The target was the Thoeris protein ThsB TIR-like domain-containing protein.

Target sequence: MGSISQQDPVRVFVSHAFEASDDYHRVFEYLESSHNFYYRNCSDPESKAGADREAQKEELRKQINLAECIIIPSGQYERYRDWIDFQLNCAKGFNKRVIVLETFGVKQKLPVQLEALADEVIEWNEREIADAIRRQARHEDTARWDVIEFKLD

Starting minibinder: GEETAERRFLRSPILRRRFGRLYREGSFSDEEAIEEMVRVYRRIYGEEERMEEVERFFKRLVLRRRRQ

Predicted structure:
Amino acid sequence: MGSISQQDPVRVFVSHAFEASDDYHRVFEYLESSHNFYYRNCSDPESKAGADREAQKEELRKQINLAECIIIPSGQYERYRDWIDFQLNCAKGFNKRVIVLETFGVKQKLPVQLEALADEVIEWNEREIADAIRRQARHEDTARWDVIEFKLD
Amino acid sequence: GEETAERRFLRSPILRRRFGRLYREGSFSDEEAIEEMVRVYRRIYGEEERMEEVERFFKRLVLRRRRQ
């Protein structure tokens, strides 16, 4: 339904440029630390990593389309600008919600492109990341079910 | 390898906190703690071809804890 559970885990995609950066791994460290947070990783940096660029774009489209929301660690942006811009535009074209994580460990102004297109910008915090995913992927469904359940009771 | 798993463990307060919590919260056998840490490691880093090395690292880690 709208609730995240072991039987209905939330599907997430974490941006990558066909390699697992430190920020990429760190997102999953934070997700694994969250209490009772059930997620499915739709990301696969190794799939089609050696393929031509058009095959790589199609693979990213498939991974993003499977996800319920997209997570972009902003610290990677300047190194992987072209790939992250592609993924950001792909997410918006598929109407996927985009959560941007601020730079890890430093206070830095968010790149204009990420700020403009993010649905939510959050800090690196175990609770905040999980809660942003709940809001962007499932919150509207949970709020609607709460209203319906109240009316039916 | 094992050196990579050790480096990641030492650099990750989240992994270290998870390991400490397994023992604080109770009834995990050494084997269960190793299995849980390998499962968590696999979900974070993948690297299926290295899981035997990762398991050896966590086995050593559990043995060191028991000796303290």

All structures and outcomes here were computed rather than measured, so every effect on binding is a prediction.

Trial 1, S12K/R43I, was far inferior by the score to the starting design, which served as the reference. Binder Ser12 had hydrogen-bonded to target Glu29. Binder Arg43 had rested against target Glu32 and Tyr39, forming a salt bridge with the first and a hydrogen bond to the backbone of the second. The variant could not be placed reliably on the target. Isoleucine cannot make either of the arginine's polar links, but either mutation may have caused the drop.

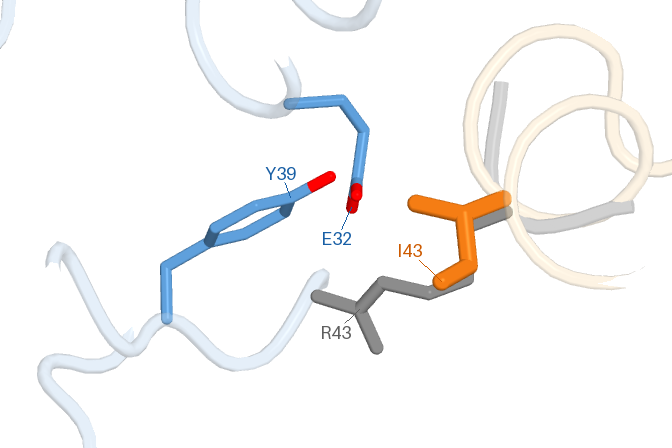
R43I near target Glu32 and Tyr39, with the variant overlaid on the reference pose, the old side chain in gray, the new in orange and target residues in blue. Here and below, any dashes link polar atoms that lie close in one sampled model; the discussion ignores those that don't recur across predictions.

In trial 2, S12Y alone scored as far inferior to the reference. The model gave no dependable binding position once the binder's loop serine, with its hydrogen bond to target Glu29, was replaced. Tyrosine also has a hydroxyl, but carries it much farther from the backbone, so this site probably needed a small side chain.

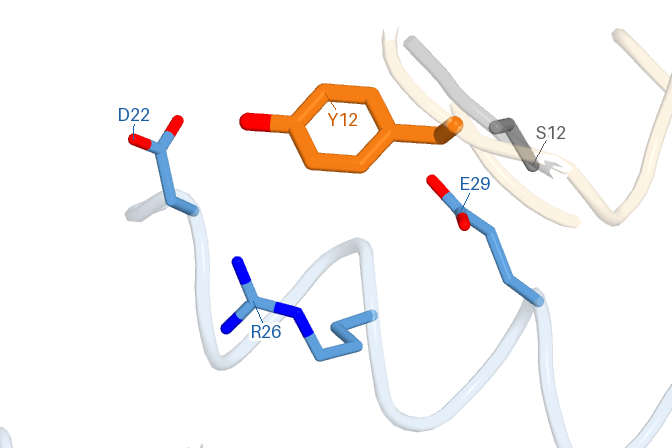
S12Y overlaid on the reference pose, with target Asp22, Arg26 and Glu29.

Trial 3 introduced V40N/R43N and was also much inferior by the score. Both residues, in binder helix 3, had lain against target Glu32, and the variant's placement was uncertain. Asparagine lacks both valine's nonpolar surface and arginine's reach and charge, so either loss could have mattered.

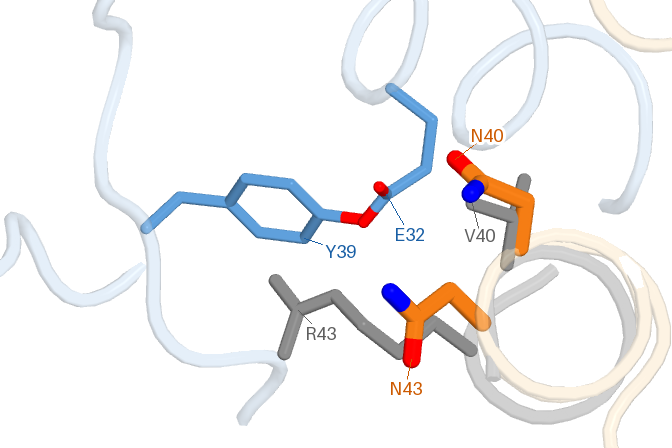
V40N/R43N superimposed on the reference pose, beside target Glu32 and Tyr39.

The score rated trial 4, I14L/R39Y, inferior. In binder helix 2, Leu14 kept the isoleucine's contacts with target Glu29, Tyr30 and Ser33 and added Glu126. Binder Arg39 had only grazed target Glu32, and Tyr39 in its place made no lasting contact. Binder Arg18 meanwhile gained a salt bridge to that glutamate. With more gained than lost, the contacts did not explain the decline.

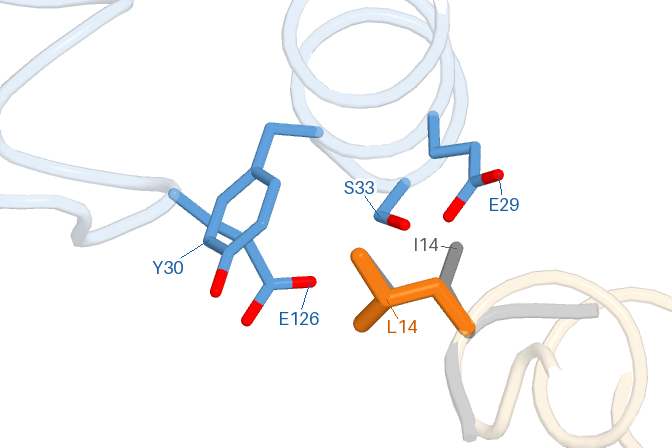
I14L among target Glu29, Tyr30, Ser33 and Glu126.

With V40L/Y45F, trial 5 came out far inferior by the score. Binder Val40 had touched target Glu32, while binder Tyr45, also in helix 3, had leaned on target His25 and hydrogen-bonded to Glu29. No trustworthy complex emerged. The missing tyrosine hydroxyl, the extra bulk of leucine, or both may have been responsible.

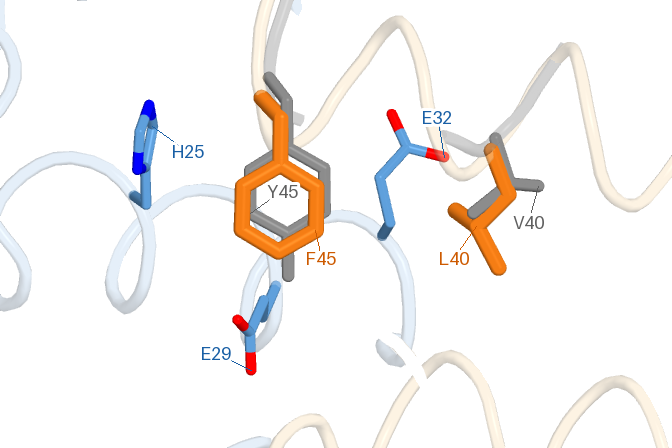
V40L/Y45F overlaid on the reference pose, with target His25, Glu29 and Glu32.

Trial 6, S27A/V40L, likewise scored as greatly inferior. Binder Ser27 lay in a loop without persistent target contact, yet the binding position again became uncertain. V40L was shared with the previous trial, which suggested that leucine fitted poorly against target Glu32, although this mutation was not tested alone.

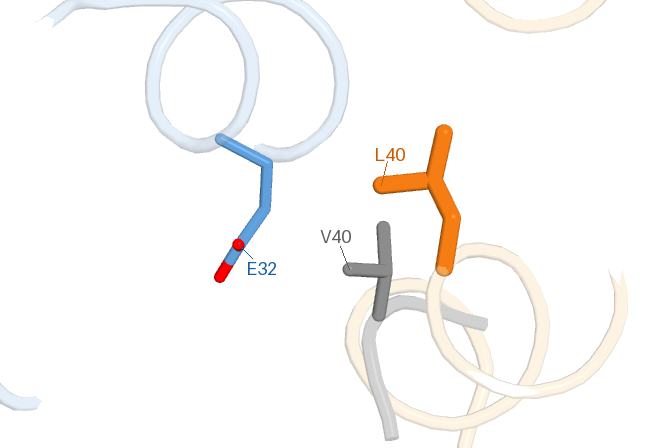
V40L next to target Glu32.

R17Q/R43E made trial 7 far inferior by the score. In helix 2, binder Gln17 lost the arginine's salt bridge to target Glu126. The binder adopted a different pose, in which its Glu43 left target Glu32 and Tyr39 for a salt bridge with Lys57, a backbone hydrogen bond with Arg61 and contact with Phe86. Removing two positive charges and adding a negative one probably made the binder a poor match for the original acidic site.

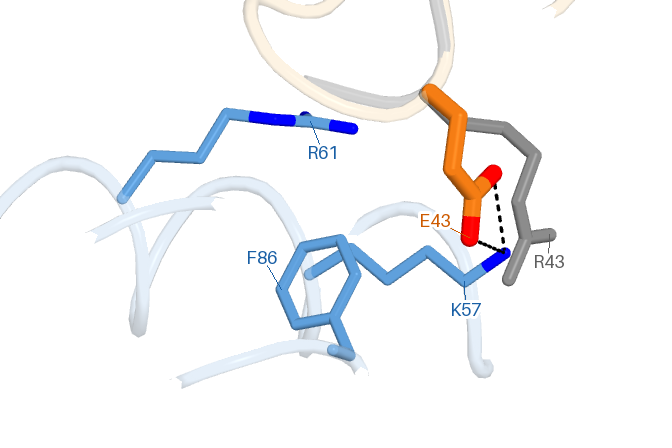
R43E with target Lys57, Arg61 and Phe86, the earlier binder overlaid on the new pose.

Trial 8 introduced R18F/E48N and was superior by the score, becoming the new reference. In helix 2, binder Arg18 had hydrogen-bonded to the backbone of target Glu32, whereas Phe18 lay against Ser33. Binder Leu15 now touched target Glu29, and binder Arg21 reached target His35 and hydrogen-bonded to the Ser33 backbone. Binder loop position 48 had no stable contact before or after. Closer seating of helix 2 or less negative charge near an acidic surface could have helped, and both mutations were carried forward.

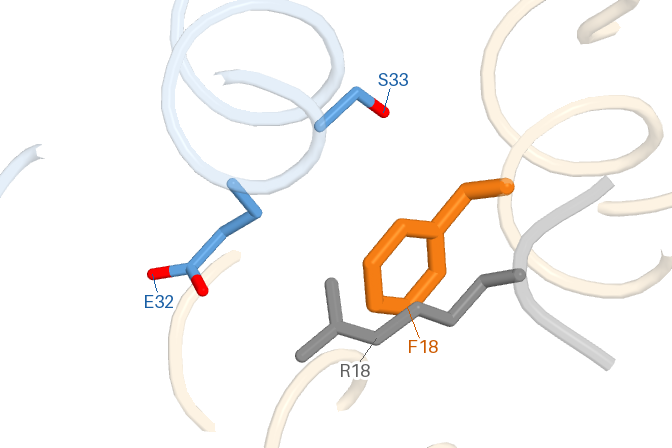
R18F beside target Glu32 and Ser33.

In trial 9, I14K/N48K scored as far inferior to the new reference. Binder Lys14 still touched target Glu29, Tyr30 and Ser33 and added a salt bridge with Glu126, while binder Lys48 just brushed target Glu46. However, binder Leu15 and Phe18 lost their contacts with target Glu29 and Ser33, respectively. The new charge pair apparently could not make up for the disturbed packing of helix 2.

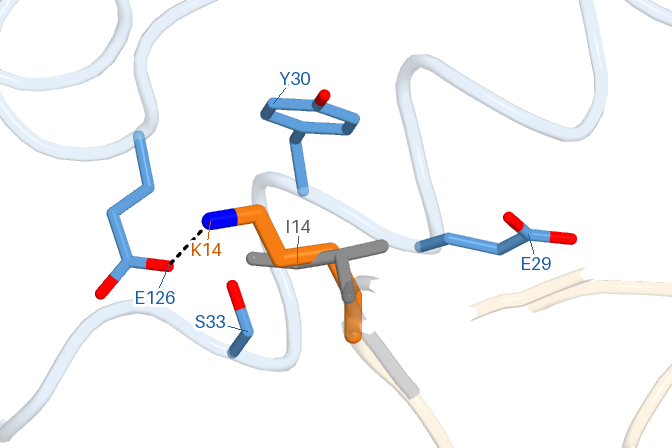
I14K with target Glu29, Tyr30, Ser33 and Glu126.

By the score, trial 10, I14G/I44L, was much inferior. Binder Ile14 had covered target Glu29, Tyr30 and Ser33, and binder Ile44 in helix 3 had covered target Phe28, Glu29 and Glu32. The variant had no reliable placement. Removing one nonpolar side chain and reshaping the other plausibly spoiled the fit to the target helix, though their shares were unknown.

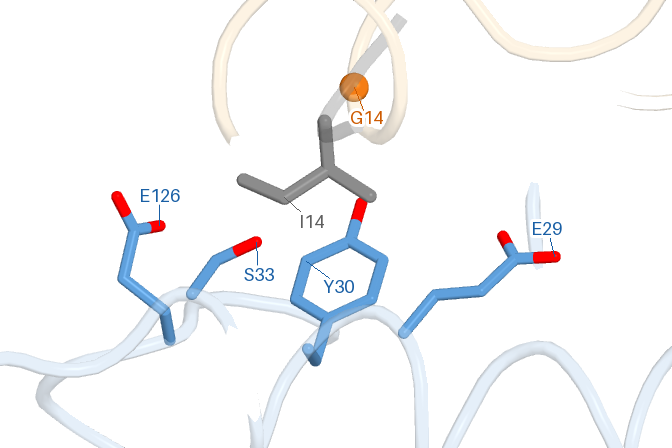
I14G superimposed on the reference pose, with target Glu29, Tyr30, Ser33 and Glu126.

The single mutation R8L left trial 11 far inferior by the score. Binder Arg8, in helix 1, had made only glancing contact with target His25, and Leu8 made none that persisted. So small a contact change did not account for the result, although losing positive charge near an acidic target may have contributed.

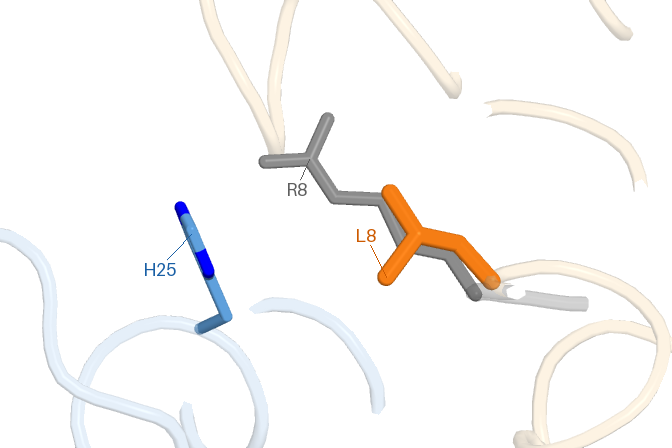
R8L near target His25.

Trial 12 combined R11H/F18T and scored as greatly inferior. Binder Arg11 in helix 1 had formed a salt bridge with target Asp22, and binder Phe18 had rested on target Ser33. The model could not settle on a complex. Histidine is shorter than arginine and mostly neutral, and threonine offers less surface than phenylalanine, so both interactions may have suffered.

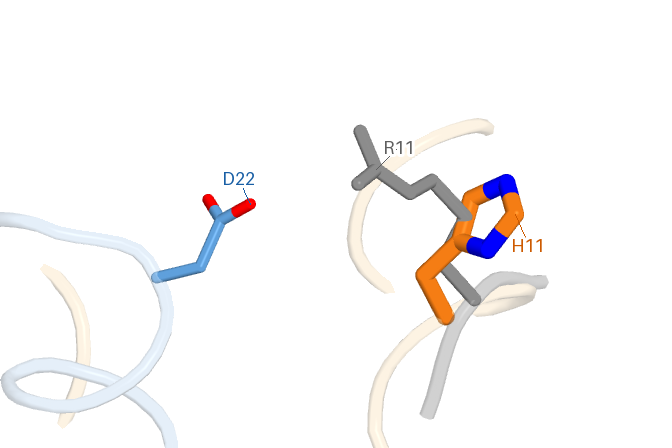
R11H overlaid on the reference pose, beside target Asp22.

For trial 13, R8T/I14A was inferior by the score. Binder Thr8 skimmed target Glu29 rather than His25. Binder Ala14 still touched target Glu29 and Tyr30 and made a backbone hydrogen bond with Ser33, but binder Arg43 lost both its packing and its hydrogen bond with target Tyr39. One or both mutations may have shifted the binder enough to affect helix 3.

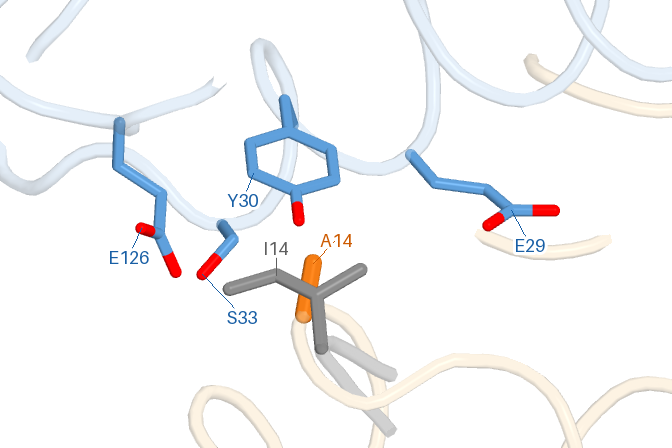
I14A among target Glu29, Tyr30, Ser33 and Glu126.

I14M alone, in trial 14, scored as inferior to the reference. Binder Met14 retained the contacts with target Glu29, Tyr30 and Ser33 and extended to Glu126, but binder Leu15 and Phe18 came away from the target. Nonpolar character alone thus seemed insufficient, and isoleucine's compact, branched shape probably let its neighbors sit closer.

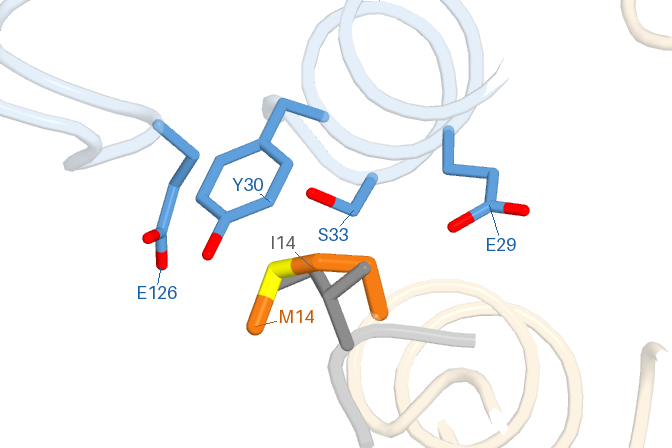
I14M beside target Glu29, Tyr30, Ser33 and Glu126.

The score placed trial 15, F18Y/V54S, as far inferior. Binder Tyr18 touched target Glu32 as well as Ser33, while binder Ile14 and Leu15 both lost contact with target Glu29. Position 54, in binder helix 4, had no regular target contact in either form. The added hydroxyl might have displaced helix 2, or serine might have weakened the binder's own fold.

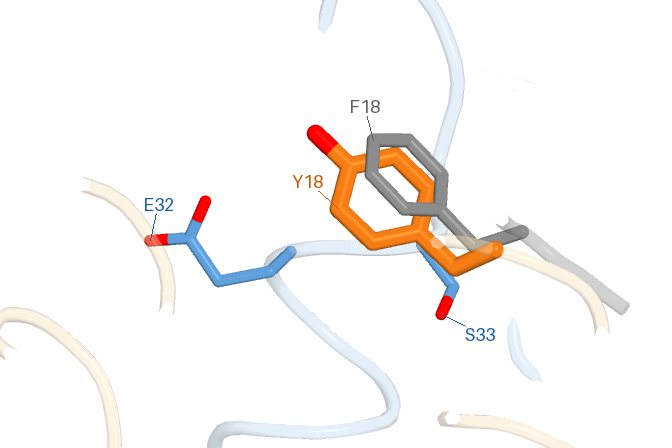
F18Y with target Glu32 and Ser33.

Trial 16, R43Y, was far inferior by the score. No dependable complex was predicted without binder Arg43's links to target Glu32 and Tyr39. This mutation isolated a position previously changed only in pairs. An aromatic ring apparently could not replace a long, positive side chain that supplied packing, a salt bridge and a hydrogen bond together.

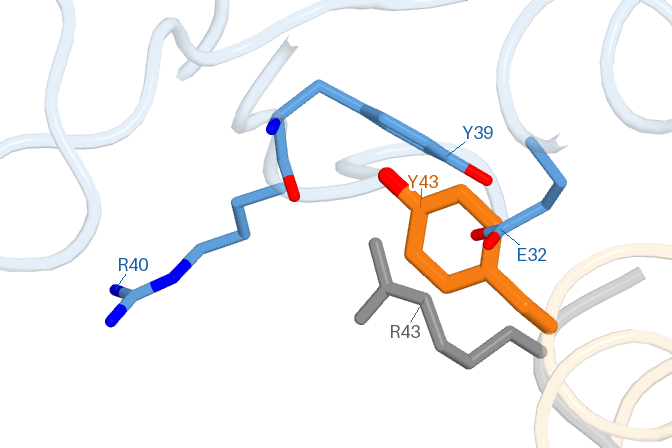
R43Y overlaid on the reference pose, with target Glu32, Tyr39 and Arg40.

In trial 17, I14R proved much inferior by the score. Binder Arg14 kept contact with target Tyr30, hydrogen-bonded to Ser33 and formed a salt bridge with Glu126, but no longer lay against Glu29. Binder Arg21 also lost target His35. As with lysine, a charge pair seemed a poor exchange for isoleucine's fit.

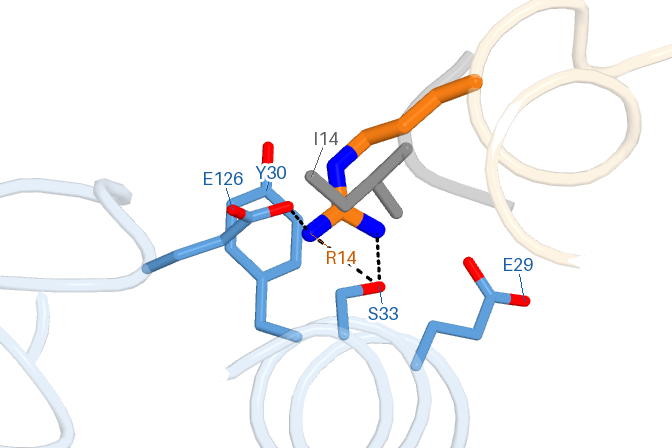
I14R among target Glu29, Tyr30, Ser33 and Glu126.

Trial 18, Y41F, was superior by the score and replaced the reference. Neither residue at this position in binder helix 3 made sustained contact with the target, so the contacts did not explain the gain. Removing the hydroxyl may have improved packing within the binder and steadied the helix carrying Val40, Arg43 and Ile44.

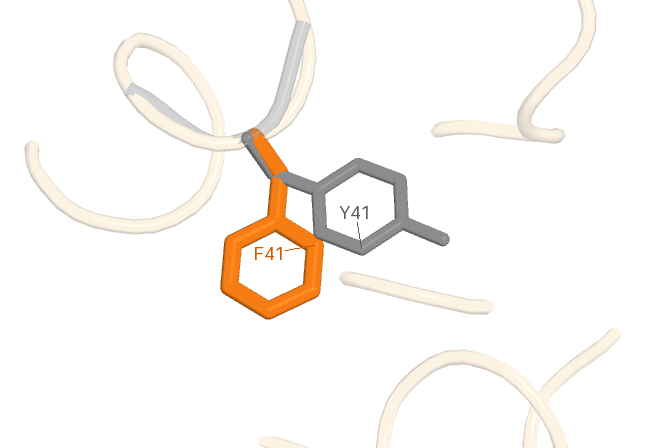
Y41F, with no target residue near enough to be drawn.

With F18R/N48D, trial 19 scored as inferior to that reference. Binder Arg18 kept contact with target Ser33 and regained its hydrogen bond to the Glu32 backbone. Binder Asn48 had by now been hydrogen-bonding to target Glu46, whereas Asp48 put a negative charge beside it. Binder Arg39 also lost a salt bridge to target Glu32. Repulsion at position 48 would fit both this trial and trial 8, but position 18 changed in both as well.

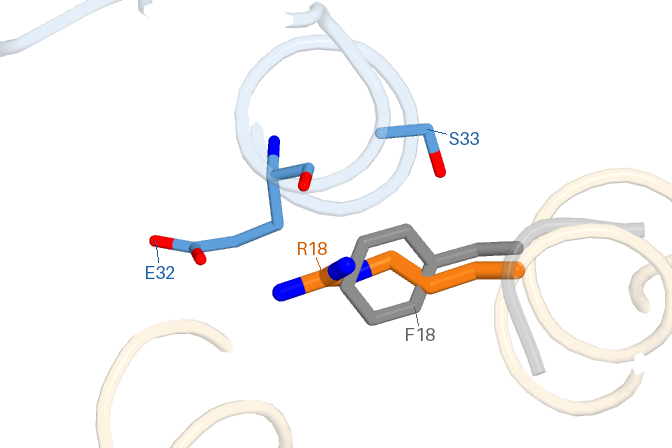
F18R beside target Glu32 and Ser33.

The best design overall came from trial 18 and carried R18F/Y41F/E48N. It was far superior to the start by the score, and its interface was predicted with confidence.

Final sequence: GEETAERRFLRSPILRRFFGRLYREGSFSDEEAIEEMVRVFRRIYGENERMEEVERFFKRLVLRRRRQ

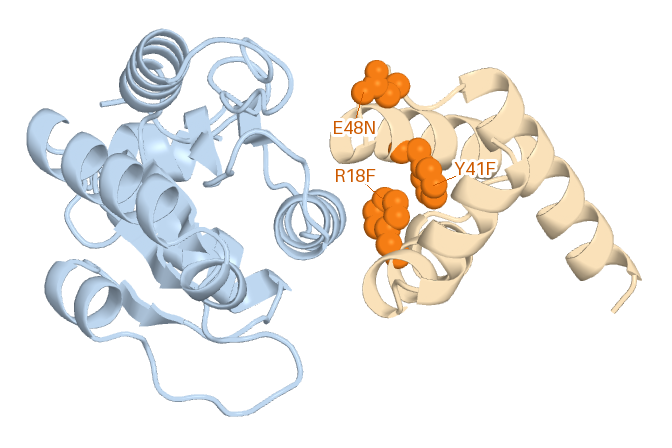
The whole final complex, with the target in pale blue, the binder in pale orange and side chains that differ from the start as orange spheres.

The predictions favored a binder that set closely fitting nonpolar side chains against the target helix from His25 to Ser33, and met its glutamates with hydrogen-bond donors and positive charge. Single mutations gave the clearest support for three binder residues: small, polar Ser12 at target Glu29, branched Ile14 across target Glu29, Tyr30 and Ser33, and long, positive Arg43 at target Glu32 and Tyr39. Binder Val40, Ile44 and Tyr45 completed the central patch, though they were changed only in pairs. Around it, the best model placed binder Leu15 on target Glu29 and Phe18 on Ser33, paired binder Arg21 and Arg39 with target Glu126 and Glu32, and set neutral binder Asn48 beside target Glu46. Binder Arg8 and Phe41 were also preferred, despite little or no direct contact.

The predictions disfavored bulk at binder position 12, every tested replacement of Ile14 or Arg43, and variants that removed arginines from helix 1 or brought an acidic side chain near target Glu46. An added contact or salt bridge did not improve predicted binding when neighboring packing was lost along with it.